# Side-chain preferences at a minibinder interface with a Bradyrhizobium head-closure protein

A tryptophan marks the site examined here on the head-closure protein of Bradyrhizobium. It closes a helical stretch rich in hydrophobic side chains, beside strands that offer a more polar surface.

The target sequence is: MAINLDVLLQSPIFDFWAVDCTFVPLKSQPSASSYPGRGILNTYSTDVTALDGSLYSDQRTILDIRESEFAVLPMQNDHVIIPVDCNNVPKGEYQIVDAVSDGGGQTMLTIRKYETVI

The starting minibinder, 77 residues long, is: SNVTLKVEKFKEGNERGLLIEISNPKKGKALVRIAFDKKKNKFSISVIEDGKETLKKEDLHYVEMRREYLRVARKYQ

Modelled complex:
């Protein structure tokens, strides 16, 4: 059968860089169990000037997902568990703090490390 | 469509990525190098068509790199 050529053309890239995740649909599907998925994990840095003139790095963690891989898209206040990144560095559990679609089949999830108080 | 991809992985210093040959018998070939720099957390892409570098961009986020790749690859559909 016919295959969407854009999906075929981009799959080697996504398959190479995506990491395995477990999505916990606390908000999007409150009664559903967690489920497997994957995404491309990037950390972005921005230099910020403090009031005293010094520079420090502000970091944001982004998980890019392909919308076609989800029956229900992850959304703000869902969690995602990322055991390791693409370099096998241990990561952990994150809260999704923002979700922005690019209008072309991918969603950028801004995520923040979830820390249990005890 | 008669598009064929040949894909090879590479790792060089802080960079790892893909070498992708995009081929169409009627339209030619593109050689695409996509790298991720683990210290910068940024992508780069370079493209050679007919022996000439037709694209070179660095310090890209994933979405920007993907956009550039698809723009080139679609020419060979």

All structures here are computed, and every verdict on binding comes from a prediction about the interface, with nothing measured.

At the start, the binder's four strands cover target P12, I13, F16 and W17. Its helix runs from target I40 and D64 across to target L9 and D6. Each candidate makes one or more swaps in the best design so far, called the template. Swaps always name binder residues.

## The sheet and the end of the helix

Combining I34->W, F43->Y, H61->M and R74->K yields a binder predicted to grip the target less firmly than the template. In the sheet, binder W34 still meets target I13 and W17, and binder Y43 adds a hydrogen bond to target N42. The loop methionine stays against target Y44. However, the shorter lysine loses the arginine's salt bridge to target D6, and binder M65 leaves target I13. These losses may outweigh the new bond, though no swap can be blamed alone.

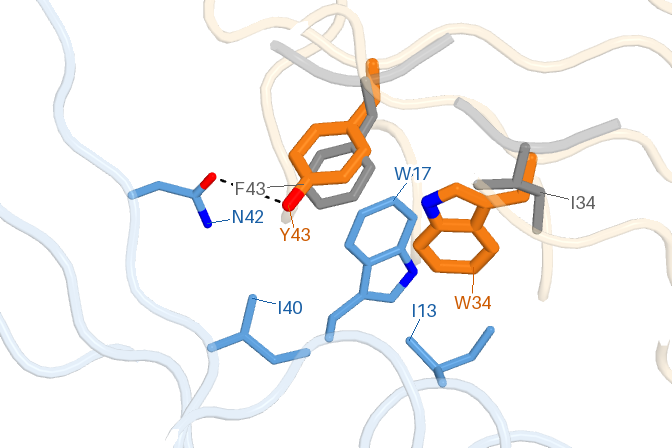
Swaps I34->W and F43->Y beside target I13, W17, I40 and N42, with old side chains in gray, new ones in orange and target residues in blue. Dashes in these pictures mark polar contacts in a single prediction; the discussion ignores those that don't recur across predictions.

For the candidate with L18->G, F43->L, R66->Q and Q77->S, we expect binding to be far weaker than the template's. The model cannot place it reliably, so only the old contacts offer clues. Binder L18 covers target P12, F16 and W17, and binder F43 also rests on that tryptophan. Binder R66 pairs with target D102, while the terminal binder Q77 lies against target L5 and L9. Shortening all these side chains plausibly removes too much packing.

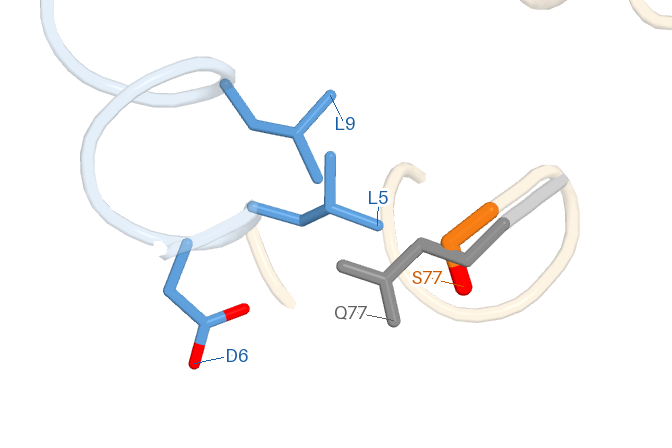
Swap Q77->S near target L5, D6 and L9, with the candidate laid onto the template's pose.

When A73->V is introduced into the template, predicted binding is weakened. Both side chains touch target L9 from the binder helix, so the contacts do not explain the difference. Valine's branched side chain is bulkier and less suited to helices, and either property could matter.

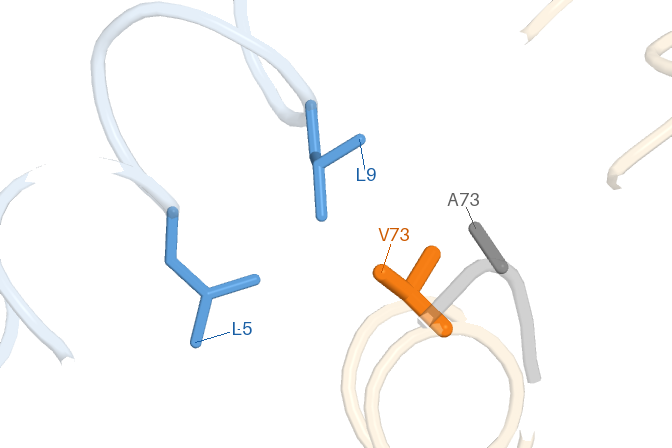
Swap A73->V next to target L5 and L9.

## The strands around target W17

Pairing V32->A with F36->L gives a binder expected to hold the target more firmly, and it becomes the template. Both positions lie on the third strand. Binder position 32 has no lasting target contact with either side chain, and binder L36 touches target W17 as the phenylalanine does. Elsewhere, binder R16 and K38 reach the target loop at C86 and N87, while the helix loses hydrogen bonds to target Q10 and Q106. The smaller side chains may let the sheet settle differently, but their effects cannot be separated.

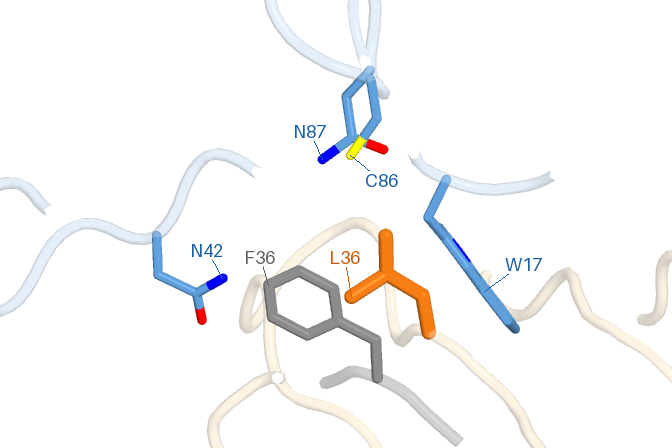
Swap F36->L among target W17, N42, C86 and N87.

For the F43->W candidate, we expect stronger binding than the template's, and the swap is carried forward. On the fourth strand, phenylalanine reaches only target W17. Tryptophan keeps that contact, extends to target I40 and N42, and hydrogen-bonds to the latter. An indole offers both a broad nonpolar face and an NH donor, which probably suits this border between hydrophobic and polar surface.

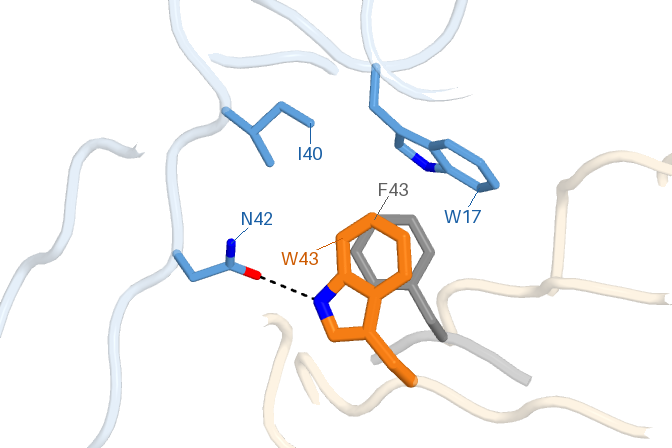
Swap F43->W with target W17, I40 and N42.

When L18->W and W43->Q enter the template together, predicted binding is greatly weakened, and no dependable bound arrangement emerges. Glutamine removes the ring that covers target W17, I40 and N42. Meanwhile, tryptophan may be too large for the space that binder L18 occupies against target P12, F16 and W17. Either swap could be responsible.

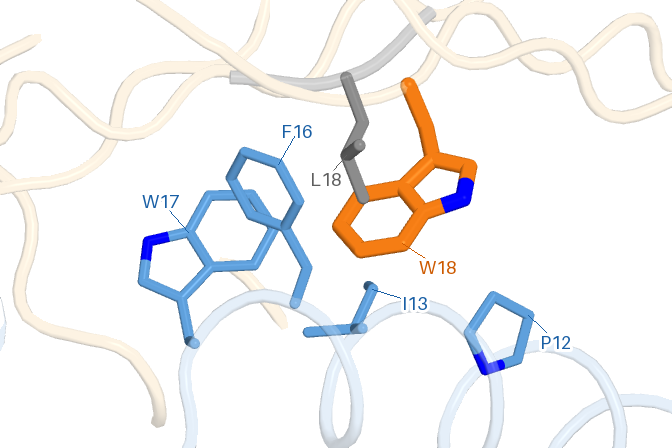
Swap L18->W facing target P12, I13, F16 and W17.

## The middle of the helix and the second strand

Together, A35->V and Y69->F yield a binder predicted to grip far less firmly than the template. Binder position 35, on the third strand, only grazes target W17 before and after. In the helix, binder F69 preserves packing against target L9 and I13 but lacks the hydroxyl that bonds to the backbone of target L9. Packing elsewhere on target P12, I13 and N42 also thins, and new bonds from binder K38 to the target loop apparently do not compensate.

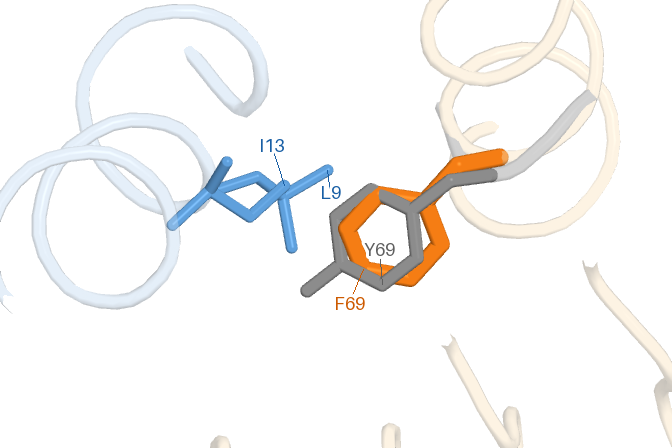
Swap Y69->F against target L9 and I13.

For the candidate carrying K38->N and R66->Q, expected binding is on par with that of the template, which is retained. In a loop, binder N38 turns a glancing contact with target N87 into a hydrogen bond. Binder Q66 still bonds to target Q106 but gives up the arginine's contacts with target Q10 and D102. Either gain and loss cancel, or these polar contacts contribute little.

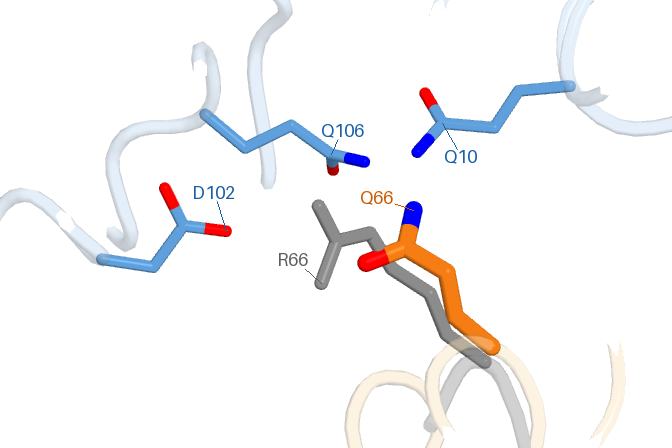
Swap R66->Q near target Q10, D102 and Q106.

When L18->F is introduced alone, modelled binding is sharply weakened, and the binder's position becomes uncertain. Phenylalanine is hydrophobic like leucine, so the likely problem is shape: a rigid ring may not fit among target P12, F16 and W17. The earlier glycine and tryptophan candidates are consistent with a narrow size preference, although both carry other swaps.

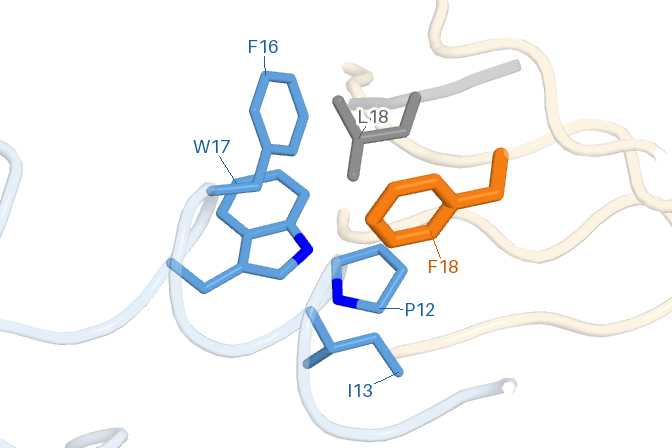
Swap L18->F amid target P12, I13, F16 and W17.

On its own, Y69->F produces a binder predicted to hold the target less firmly than the template. The ring again stays on target L9 and I13 while the backbone hydrogen bond disappears, and binder L5 again leaves target P12. The hydroxyl therefore seems to help position the binder. The penalty is milder than when A35->V accompanies it, suggesting that the valine adds a cost in that pairing.

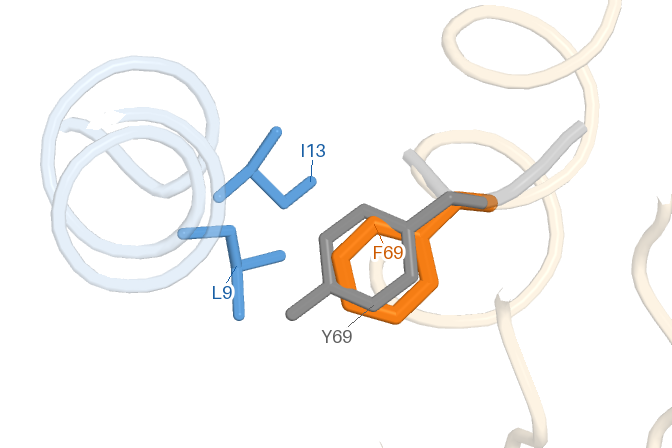
Swap Y69->F shown with target L9 and I13.

## The target's strands and the edge at target F16

For the candidate combining L5->V, R16->Y, Y62->E and L70->Y, we expect much weaker binding than the template's. No trustworthy complex is obtained. In the template, binder L5 and L70 both touch target L9, binder R16 lies on target F16, and binder Y62 rests against target I40 and D64. Glutamate would put a negative charge beside that aspartate, a plausible liability that cannot be disentangled from the other swaps.

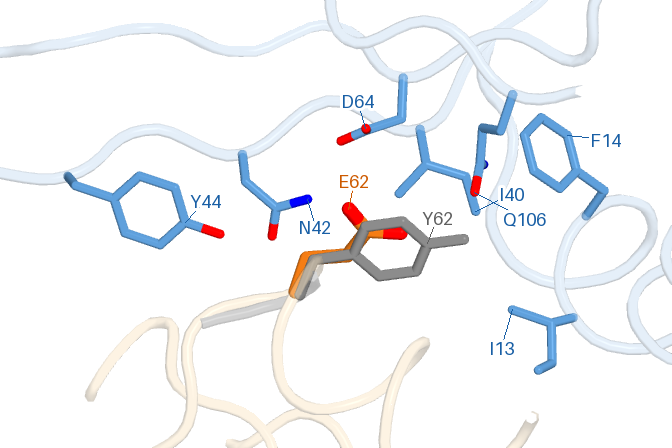
Swap Y62->E near target I40, Y44, D64 and Q106, with the candidate laid onto the template's pose.

When Y62->F is introduced, predicted binding is essentially unchanged, and the template keeps its tyrosine. At the start of the helix, binder F62 loses the hydrogen bond to target Q106, maintains packing on target I40 and D64, and adds target I13 and F14. Its backbone still bonds to target Y44. This hydroxyl appears dispensable, unlike that of binder Y69, perhaps because extra nonpolar contact replaces it.

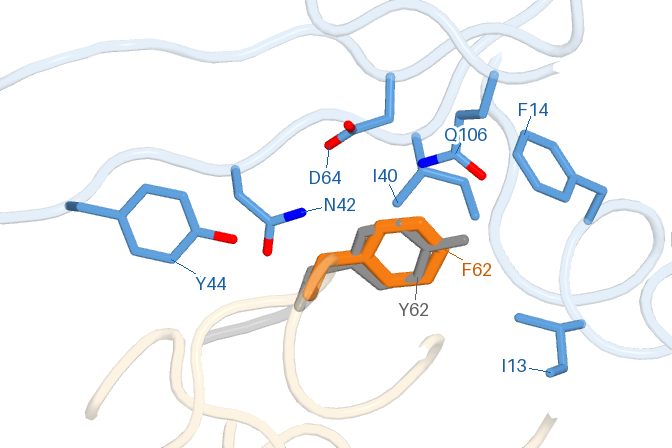
Swap Y62->F surrounded by target I13, F14, I40, Y44, D64 and Q106.

Joining R16->F with L18->W yields a binder expected to grip far less firmly than the template, with no well-defined placement. Both swaps put rings on the second strand, where the arginine and leucine share contact with target F16. Crowding is a reasonable inference, since every candidate with a ring at binder position 18 fares similarly. The effect of R16->F itself remains unknown.

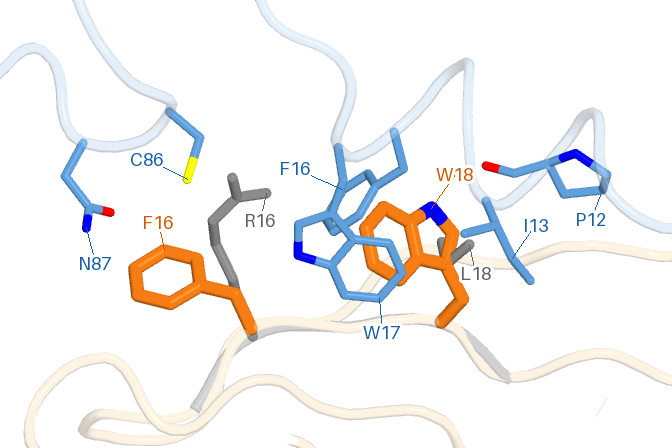
Swaps L18->W and R16->F near target P12, I13, F16 and W17, with the candidate laid onto the template's pose.

For the candidate with N14->Y, L36->F, V63->H and E64->Q, we expect stronger binding, and it takes over as the template. Where valine makes no stable contact, binder H63 reaches from the helix to hydrogen-bond with target D64 and lie against target M108. Imidazole suits such neighbours, being both flat and able to donate a hydrogen bond.

Binder positions 14 and 64 remain without steady target partners, and the restored binder F36 stays on target W17. Elsewhere, binder N41 gains a bond to target T43, while binder W43 leaves target I40. The histidine is the most visible explanation, but no candidate tests it alone.

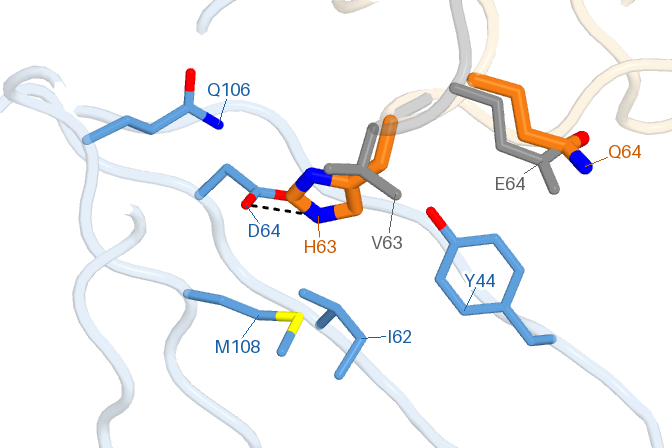
Swaps V63->H and E64->Q beside target Y44, I62, D64, Q106 and M108.

When R16->K and Y62->H are introduced into this template, computed binding is weakened. Binder K16 still touches target F16 but loses the arginine's hydrogen bond to its backbone. Binder H62 keeps target I40 and D64 as neighbours and gains a bond to the aspartate, yet no longer reaches target N42. The smaller, more polar ring may cover this patch less well, or the cost may lie with the lysine.

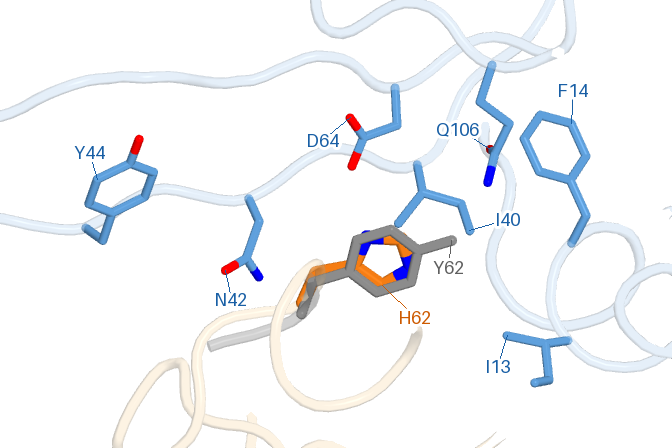
Swap Y62->H with target I40, N42, Y44 and D64.

## The polar rim and the target's N-terminal helix

The R66->S swap gives a binder predicted to grip about as firmly as the template, which stays in place. Binder S66 keeps a hydrogen bond to target Q106 but loses the bond to target Q10 and the salt bridge to target D102. Binder W43 and Y62 meanwhile pick up packing on target I40 and I13, respectively. As with the K38->N and R66->Q pair, the salt bridge seems expendable, possibly because water competes for such charges.

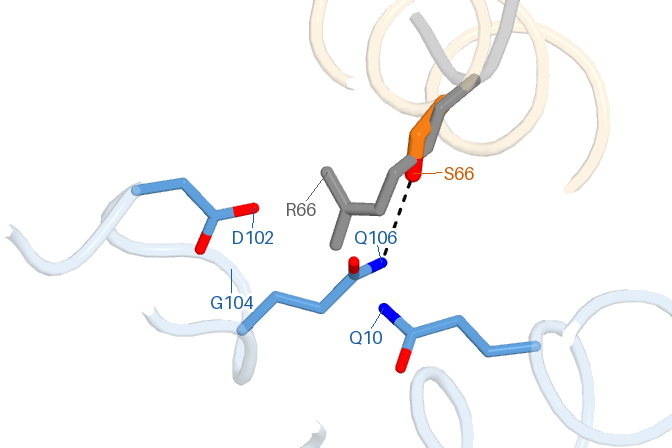
Swap R66->S near target Q10, D102, G104 and Q106.

For the candidate bearing L5->M, I20->P, F36->A and Q77->M, we expect far weaker binding than the template's. The binder shifts, and both methionines reach target I3. Binder A36 still touches target W17, but binder I34 loses target I13 and W17, and binder V7 loses target P12. Binder position 20 only brushes the target either way, yet proline lacks a backbone NH and may disrupt the second strand. The combination appears to trade central packing for peripheral contact.

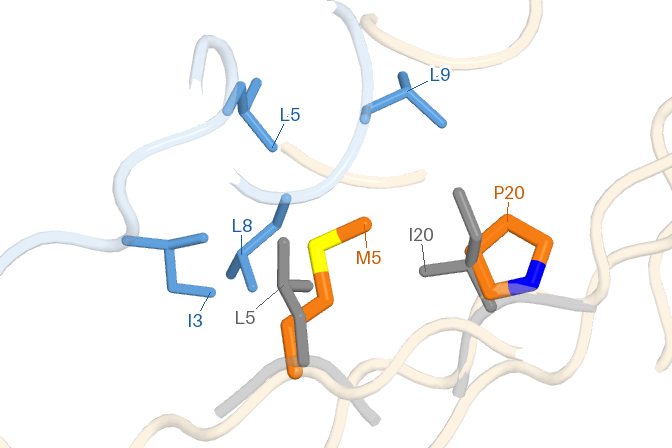
Swaps L5->M and I20->P near target I3, L5, L8 and L9, with the old binder laid onto the new pose.

## The interface as a whole

The best design overall carries N14->Y, V32->A, F43->W, V63->H and E64->Q, with binder position 36 back at phenylalanine. Its interface is modelled with confidence, and its predicted binding is far stronger than the starting design's.

Its sequence is: SNVTLKVEKFKEGYERGLLIEISNPKKGKALARIAFDKKKNKWSISVIEDGKETLKKEDLHYHQMRREYLRVARKYQ

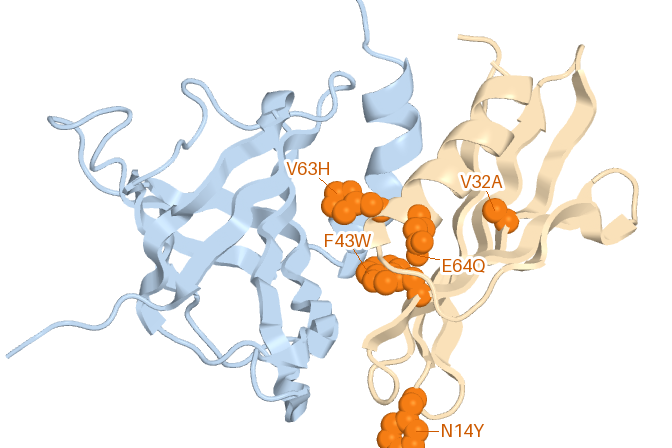
The whole final complex, with the target in pale blue, the binder in pale orange and side chains that differ from the start as orange spheres.

The predictions favor a closely fitted hydrophobic cover over target L9, P12, I13, F16 and W17. On the binder's sheet, this means leucine at 18 and tryptophan at 43, where the indole also bonds to target N42. Binder L5, V7 and I34 support them, and either leucine or phenylalanine appears acceptable at 36.

On the binder's helix, the predictions favor tyrosine at 69 for its bond to the target backbone, a small alanine at 73, and tyrosine or phenylalanine at 62. Histidine at 63, facing target D64 and M108, is promising, though supported only in combination. Binder position 66 tolerates a smaller polar side chain that still reaches target Q106.

The clearest things to avoid in the binder are a ring at 18, valine at 73 and loss of the hydroxyl at 69. Combined swaps also cast suspicion on glycine at 18, proline at 20, a nonaromatic residue at 43 and glutamate or histidine at 62. Overall, the predictions favor new hydrogen bonds when the hydrophobic packing around them is largely preserved.